# Side-chain chemistry of a minibinder against a rhodanese domain-containing protein

This site on a rhodanese domain-containing protein from Pseudomonadota posed a problem of mixed chemistry. Acidic and basic side chains lay among small nonpolar residues and tryptophans, so a binder had to accommodate both signs of charge while covering hydrophobic surface. All structures and binding effects described here were computed rather than measured, and they may be mistaken.

Target sequence: MLKRTWMKWAAVAALALGASLPALAADTPATLTGVKVVSADEVKKMLDAGVPVIDTRVAAEYAEKTIKGAKSVPYREKSSKDVKFDASLDQFDLSKLPSDKAAPLVFFCNAGECWKSYKASVAAQKAGYTKINWFRGGFPEWSAKGLPTQ

Starting minibinder, 85 residues: QPLLLARMSPGERQRELEELLAEAYEIMRELPESHDDYLEYMENKLRYTTSPEEAEDIRIFLAFLRRRFAADRAAGLPTDFRPPQ

Here is the predicted structure of the unmutated complex.
Amino acid sequence: MLKRTWMKWAAVAALALGASLPALAADTPATLTGVKVVSADEVKKMLDAGVPVIDTRVAAEYAEKTIKGAKSVPYREKSSKDVKFDASLDQFDLSKLPSDKAAPLVFFCNAGECWKSYKASVAAQKAGYTKINWFRGGFPEWSAKGLPTQ
Amino acid sequence: QPLLLARMSPGERQRELEELLAEAYEIMRELPESHDDYLEYMENKLRYTTSPEEAEDIRIFLAFLRRRFAADRAAGLPTDFRPPQ
Repeated sequence: MLKRTWMKWAAVAALALGASLPALAADTPATLTGVKVVSADEVKKMLDAGVPVIDTRVAAEYAEKTIKGAKSVPYREKSSKDVKFDASLDQFDLSKLPSDKAAPLVFFCNAGECWKSYKASVAAQKAGYTKINWFRGGFPEWSAKGLPTQ
Repeated sequence: QPLLLARMSPGERQRELEELLAEAYEIMRELPESHDDYLEYMENKLRYTTSPEEAEDIRIFLAFLRRRFAADRAAGLPTDFRPPQ
């Protein structure tokens, strides 16, 4: 039997791509010092060049639909949605990131109200990664542009 | 495509909700995620849906999940989707 949850709601993301919910209070900042904020088109170029693209959303979201070629490294968020968040409350498996900390990588999650990719970027930066790209528009922006998914 | 859960009889709705939960367990058993992670997944689906009918179905399912997962936690049952053992 086909998986009814995936089948019944798989099209929800496609139908939602043209209309977004209003931004919530406590949206992520537009920038992060030492981290490059990138657009969907820039991510597409980096992905085509072999740069790792990391989906920090819950694994169920990745399994349903993600950026084609992305890897799942969920950021498990318990901390507040604030630039002064307490990272010790969170779980993020840095060992799943590429071992070459000098090579570029991209983090994304959902849109600008999703803090997981912001917090993953901070964690990677503290771990010594030097070419971090943050795709703040995330999977909703990617999907809205009709870019390749899996 | 919306299930239209709100329009079902209570017995039919309960049966559909149980089937959705069973499917959630089937999908999630290969993933390391907990009941709370699945709730977040469903909350995100609600956030990004534009269909009022699908939004209503998701709200009904979320209410069912919150009650069921809270009952499991209170009973000391597992809070993930892995099979027993």

In the starting model, glutamates on binder helix 1 engaged target R4, while the end of that helix and the following loop lay against target V58, A59 and A60. Helix 2 met charged target residues including E61, E64, R76 and K116, and helices 2 and 3 both touched target W9. Each round placed one mutation in the parent sequence, meaning the best design up to that point.

## Round 1: L31H

Binder L31, at the end of helix 1, rested against target A59 and A60. Replacing it with histidine reduced predicted binding. H31 held no stable contact with the target, and the binder adopted a different pose. The alanine methyl groups probably suited an aliphatic side chain better than a polar imidazole ring.

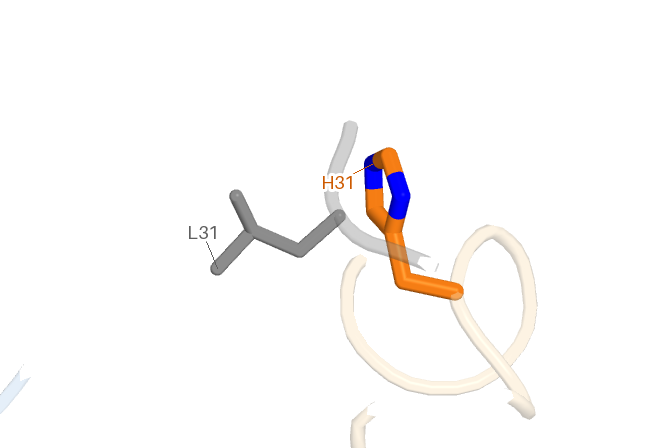
L31H is shown with the old side chain in gray and the new one in orange; target residues, blue in these close-ups, were too distant to be drawn here. Each close-up shows one of several predicted models, with close polar atoms joined by dashes; the description keeps to bonds found in a majority of the models.

## Round 2: Y48K

On helix 2, Y48 lay against target N110 and P140 and hydrogen-bonded to target E113. The lysine variant was inferior by the score. K48 formed a salt bridge with target E61 but also approached the positive charge of target R57. The pose shifted, and binder E23 and R47 lost their packing against target R4 and E113, respectively. The new ion pair apparently did not compensate for the missing ring and the nearby like charge.

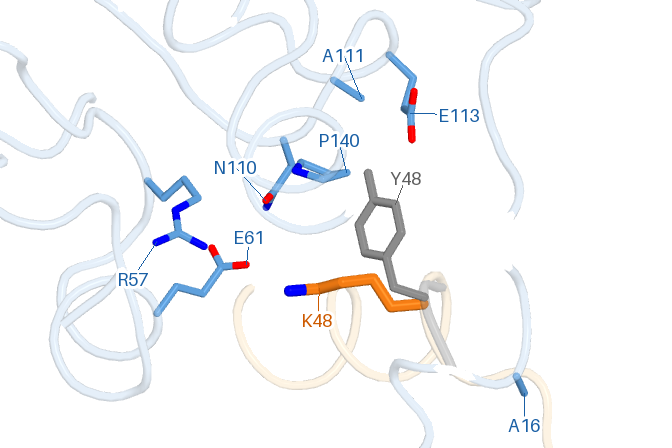
Y48K is shown with target R57, E61, N110, E113 and P140.

## Round 3: Y41E

Y41, in the middle of helix 2, nestled among target W6, A60, E61 and E64 and formed a hydrogen bond with E64. With glutamate in its place, predicted binding was sharply reduced, and the binder could not be placed reliably on the target. A likely cause was the loss of the aromatic ring, perhaps compounded by a negative charge beside two target glutamates.

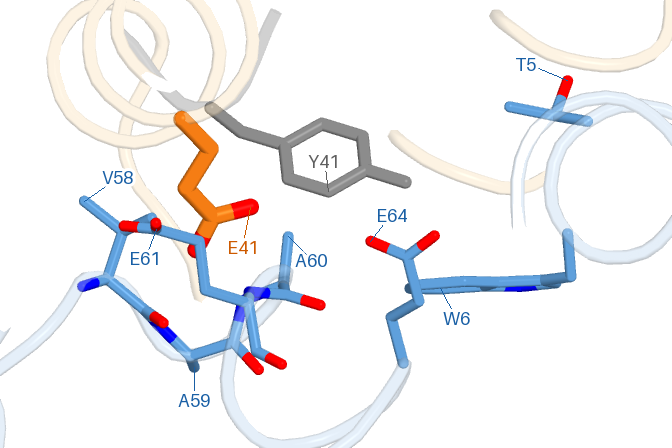
Y41E is overlaid on the earlier design's pose, with target W6, A60, E61 and E64.

## Round 4: R47P

Proline replaced R47, a helix 2 residue that leaned against target E113. This mutation reduced predicted binding. P47 only grazed target L21, and although binder E23 gained contact with target L2, binder L31 lost its packing against target A59, as did Y48 against target N110. Proline lacks the amide hydrogen used in helical hydrogen bonds and may have distorted the helix.

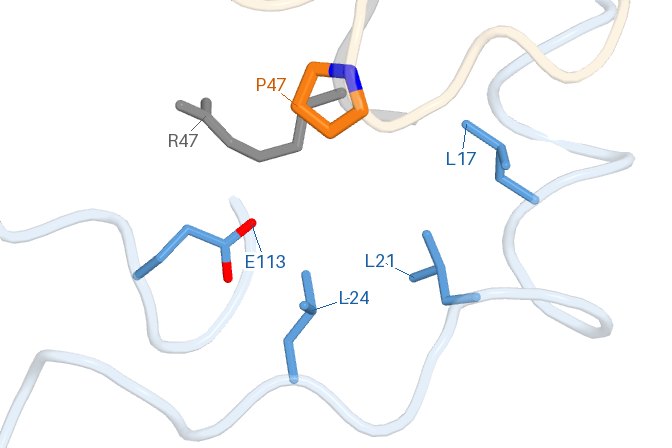
R47P appears with target L17, L21, L24 and E113.

## Round 5: E33A

E33, in the loop after helix 1, contacted target V58 and A59 and hydrogen-bonded to the backbone of target A59 and A60. By the score, alanine was inferior here. A33 made only a glancing contact with target R76. A carboxylate can accept hydrogen bonds from exposed backbone amides, which a methyl group cannot, and this plausibly accounted for the loss.

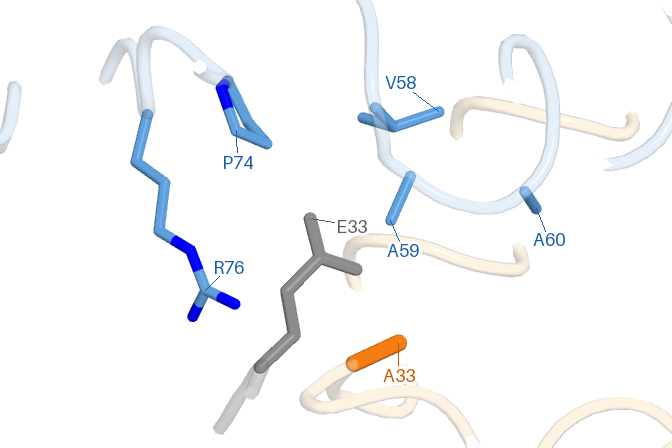
E33A is shown with target V58, A59, A60 and R76.

## Round 6: M42Y

The helix 2 residue M42 lay against target W9. Predicted binding was reduced when it became tyrosine. Y42 scarcely reached target M7 and did not retain the W9 contact, while binder Y48 gained packing against target E113. The bulky, rigid ring may have fitted less easily than an aliphatic chain, although the contacts did not establish this.

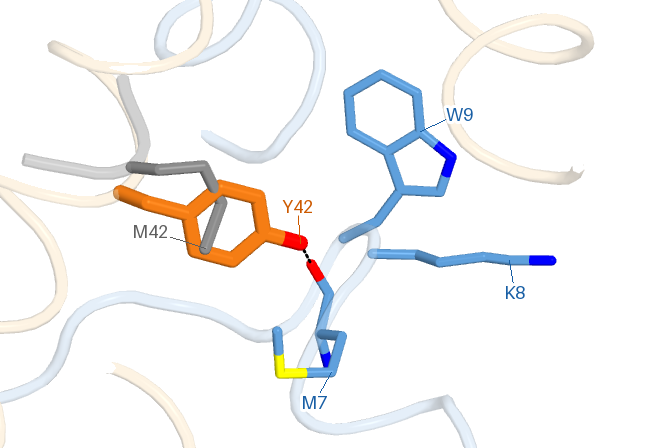
M42Y is drawn beside target M7, K8 and W9.

## Round 7: Y41K

Lysine was placed at position 41, where tyrosine contacted target W6, A60, E61 and E64. The variant was far inferior by the score and yielded no dependable pose. A positive charge could in principle have paired with the target glutamates, so the result suggested that the ring's packing mattered more than charge complementarity.

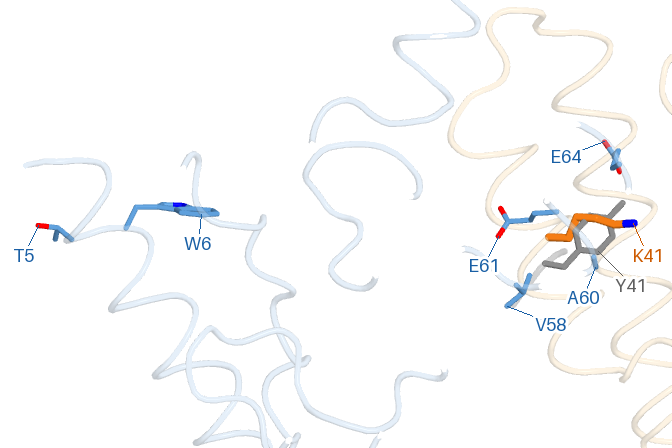
Y41K is shown among target W6, A60, E61 and E64.

## Round 8: E40R

E40, on helix 2, sat against target V58 and formed a salt bridge with target K116. Reversing its charge with arginine greatly reduced predicted binding and left the binder's placement uncertain. The mutation presumably exchanged an attractive ion pair for repulsion from that lysine.

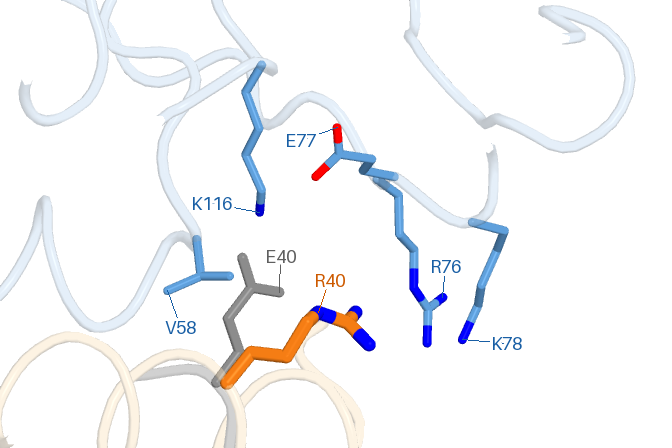
E40R is overlaid on the earlier design's pose, with target V58, R76, E77, K78 and K116.

## Round 9: E40P

The same glutamate, with its contacts to target V58 and K116, was changed to proline. Predicted binding was again greatly reduced, and no trustworthy pose emerged. Both substitutions removed the carboxylate, consistent with an important salt bridge, though proline may also have disrupted helix 2. The starting design remained the parent sequence.

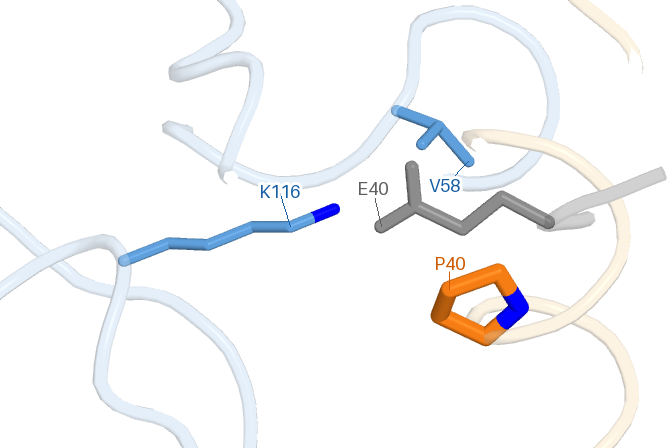
E40P appears with target V58 and K116.

## Round 10: D37E

D37, early in helix 2, formed a salt bridge with target R76. Lengthening it to glutamate improved predicted binding, and the variant became the parent sequence. E37 kept the salt bridge, while binder M42 lost its packing against target W9 and binder K45 lost its hydrogen bond to the W9 backbone. The extra methylene may have allowed better ion-pair geometry, but the contacts alone did not explain the gain.

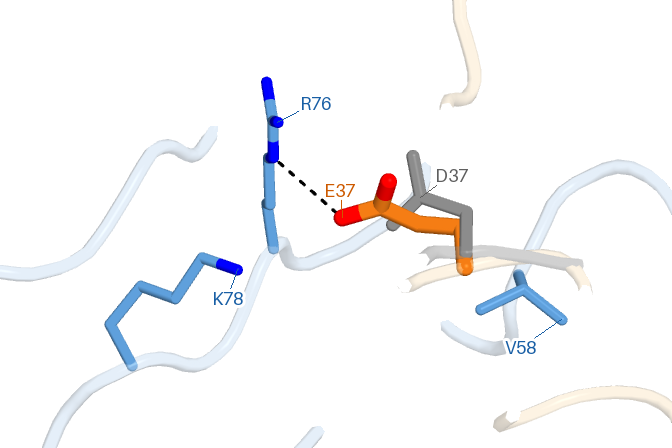
D37E is shown with target V58, R76 and K78.

## Round 11: P32G

P32, in the loop between helices 1 and 2, had no persistent contact with the target. The glycine variant was superior by the score and was carried forward with D37E. The G32 backbone hydrogen-bonded to target R76, and the pose shifted. Binder E23, I27 and M42 gained packing against target T5, W6 and W9, respectively, whereas binder M28 lost its packing against target A60 and E33 against target V58. Glycine's conformational freedom probably let the loop turn its backbone toward the arginine.

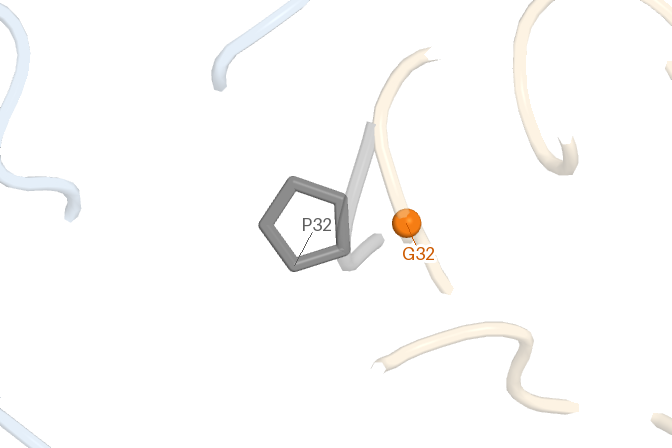
P32G is shown with the old binder overlaid on the new pose and no target residue near enough to be drawn.

## Round 12: T50Y

The loop residue T50, which followed helix 2, lightly brushed target A13, A14 and L15. Tyrosine left predicted binding essentially unchanged and was not kept. Y50 did settle against target A14, but covering one small side chain seemed to add little.

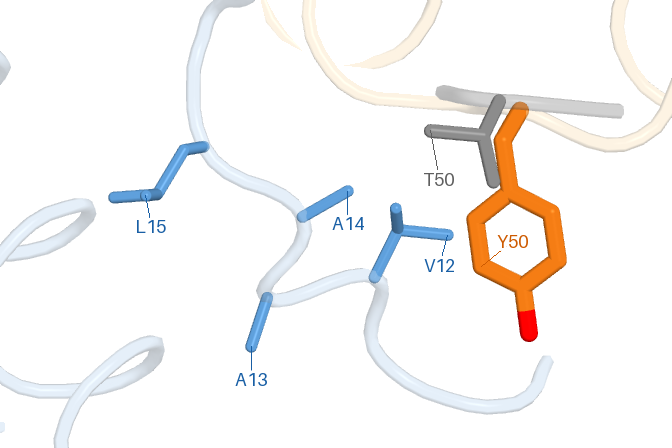
T50Y is drawn with target V12, A13, A14 and L15.

## Round 13: Y41R

Arginine replaced Y41, which in the current parent sequence still lay against target W6, A60, E61 and E64. Predicted binding was severely reduced, and the complex could not be modelled with confidence. Even a planar guanidinium group did not stand in for tyrosine. Together with the glutamate and lysine results, this pointed to a preference for a neutral, probably aromatic, side chain.

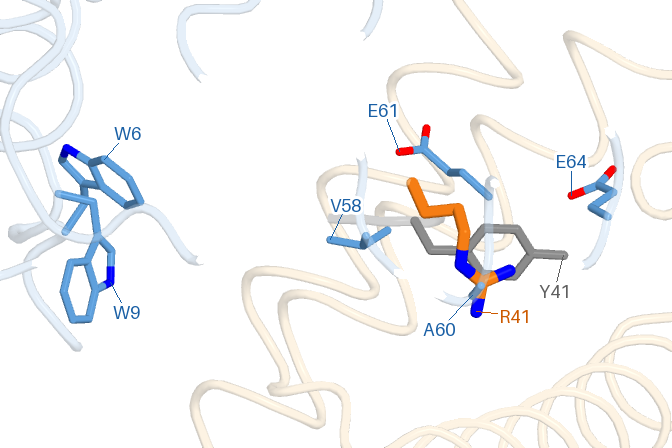
Y41R is shown with target W6, W9, A60, E61 and E64.

## Round 14: M42L

M42, back in contact with target W9 since round 11, was changed to leucine. The two designs were about level by the score, so methionine stayed. L42 only skimmed target W6, and binder I27 lost its packing against that residue. The methionine's contact with W9 thus appeared dispensable. The earlier penalty for tyrosine more likely reflected its size or polarity, although the parent sequences differed.

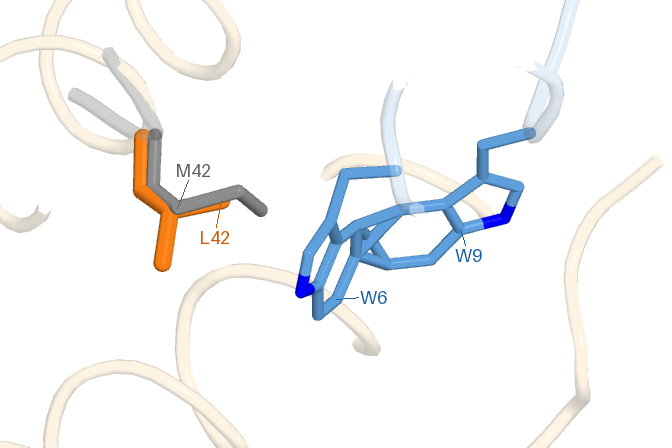
M42L appears with target W6 and W9.

## Round 15: E54V

E54, on helix 3, made only marginal contact with target W9, A10 and V12. Predicted binding was improved by valine, which joined P32G+D37E in the parent sequence. V54 packed against target W9, as did binder L3, and binder D57 gained a hydrogen bond to the same tryptophan. Binder E30 also formed a salt bridge with target K3, while E23 and I27 lost their packing against target T5 and W6. Exchanging a carboxylate for a compact nonpolar group probably gave the indole ring a more favorable hydrophobic enclosure.

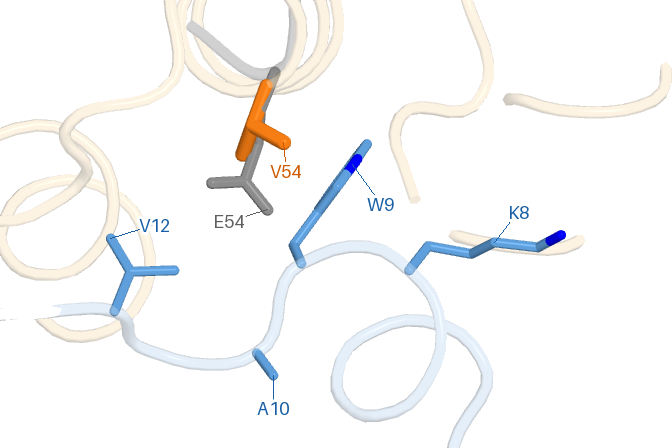
E54V is shown with target K8, W9, A10 and V12.

## Round 16: Q1E

The binder's N-terminal Q1 formed a backbone-to-backbone hydrogen bond with target K8. With glutamate there, predicted binding was effectively unchanged, and the parent sequence was retained. E1 made the same bond, which presumably depended little on the side chain.

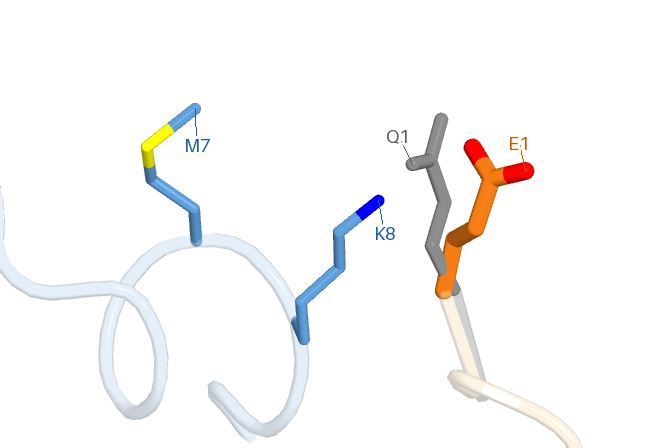
Q1E is drawn beside target M7 and K8.

## Round 17: L31E

Glutamate replaced L31, which still covered target A59 and A60 from the end of helix 1. This variant was far inferior by the score. E31 retained contact with A59 alone. Binder E16 and E19 lost their salt bridges to target R4, although binder E30 gained one; binder I27 moved from target K3 to W6, and binder L20 met target T5. As with histidine, a polar group seemed poorly suited to the alanine patch, and the rearranged helix 1 contacts may have added to the cost.

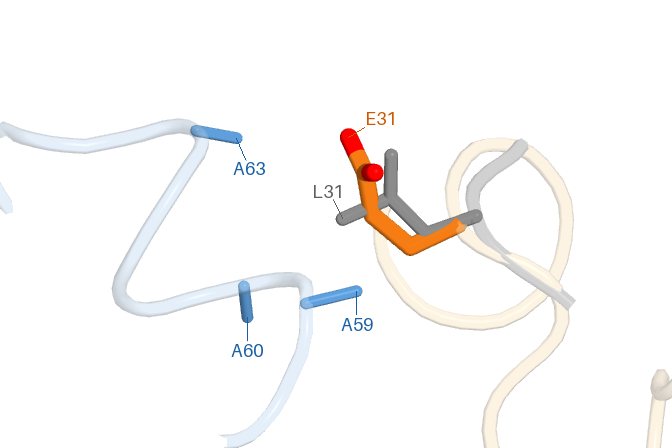
L31E is shown with target A59, A60 and A63.

## The final design: P32G+D37E+E54V

The best design carried P32G+D37E+E54V. It was far superior to the starting design by the score, and its interface was predicted with confidence.

Final sequence: QPLLLARMSPGERQRELEELLAEAYEIMRELGESHDEYLEYMENKLRYTTSPEVAEDIRIFLAFLRRRFAADRAAGLPTDFRPPQ

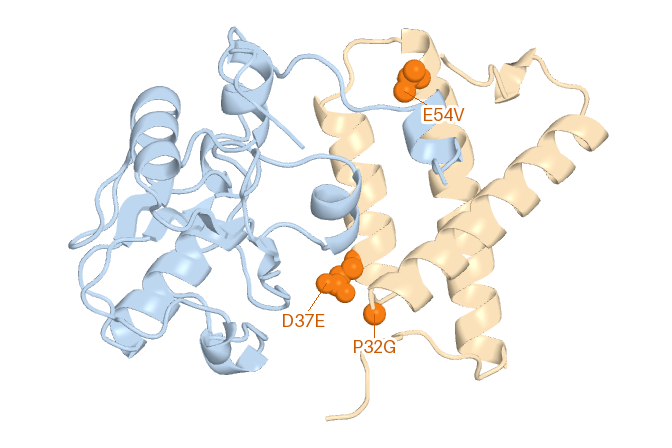
The whole final complex is shown with the target in pale blue, the binder in pale orange and the side chains that differ from the start as orange spheres.

## What the predictions favored

Helix 2 carried much of the modelled interface. The predictions favored tyrosine at binder position 41, against target A60 and E61, and at position 48, against target N110 and P140. They also favored acidic side chains opposite the target's basic ones: E40 facing K116, and glutamate over aspartate at position 37 facing R76. Arginine at position 47 complemented target E113.

Around this helix, the preferred binder had a nonpolar L31 on target A59 and A60, a flexible G32, and an E33 carboxylate able to reach the target backbone. Target W9 was best served by hydrophobic surroundings, with V54 joining binder L3, L20, I58 and F61. Glutamates on helix 1 paired with target K3 and R4, though they were not mutated individually. Leucine at position 42, tyrosine at 50 and glutamate at 1 were tolerated without predicted benefit.

The predictions argued against a charge of either sign at position 41, polar residues at 31, loss of the carboxylate at 33 or 40, tyrosine at 42, lysine at 48 and proline within helix 2.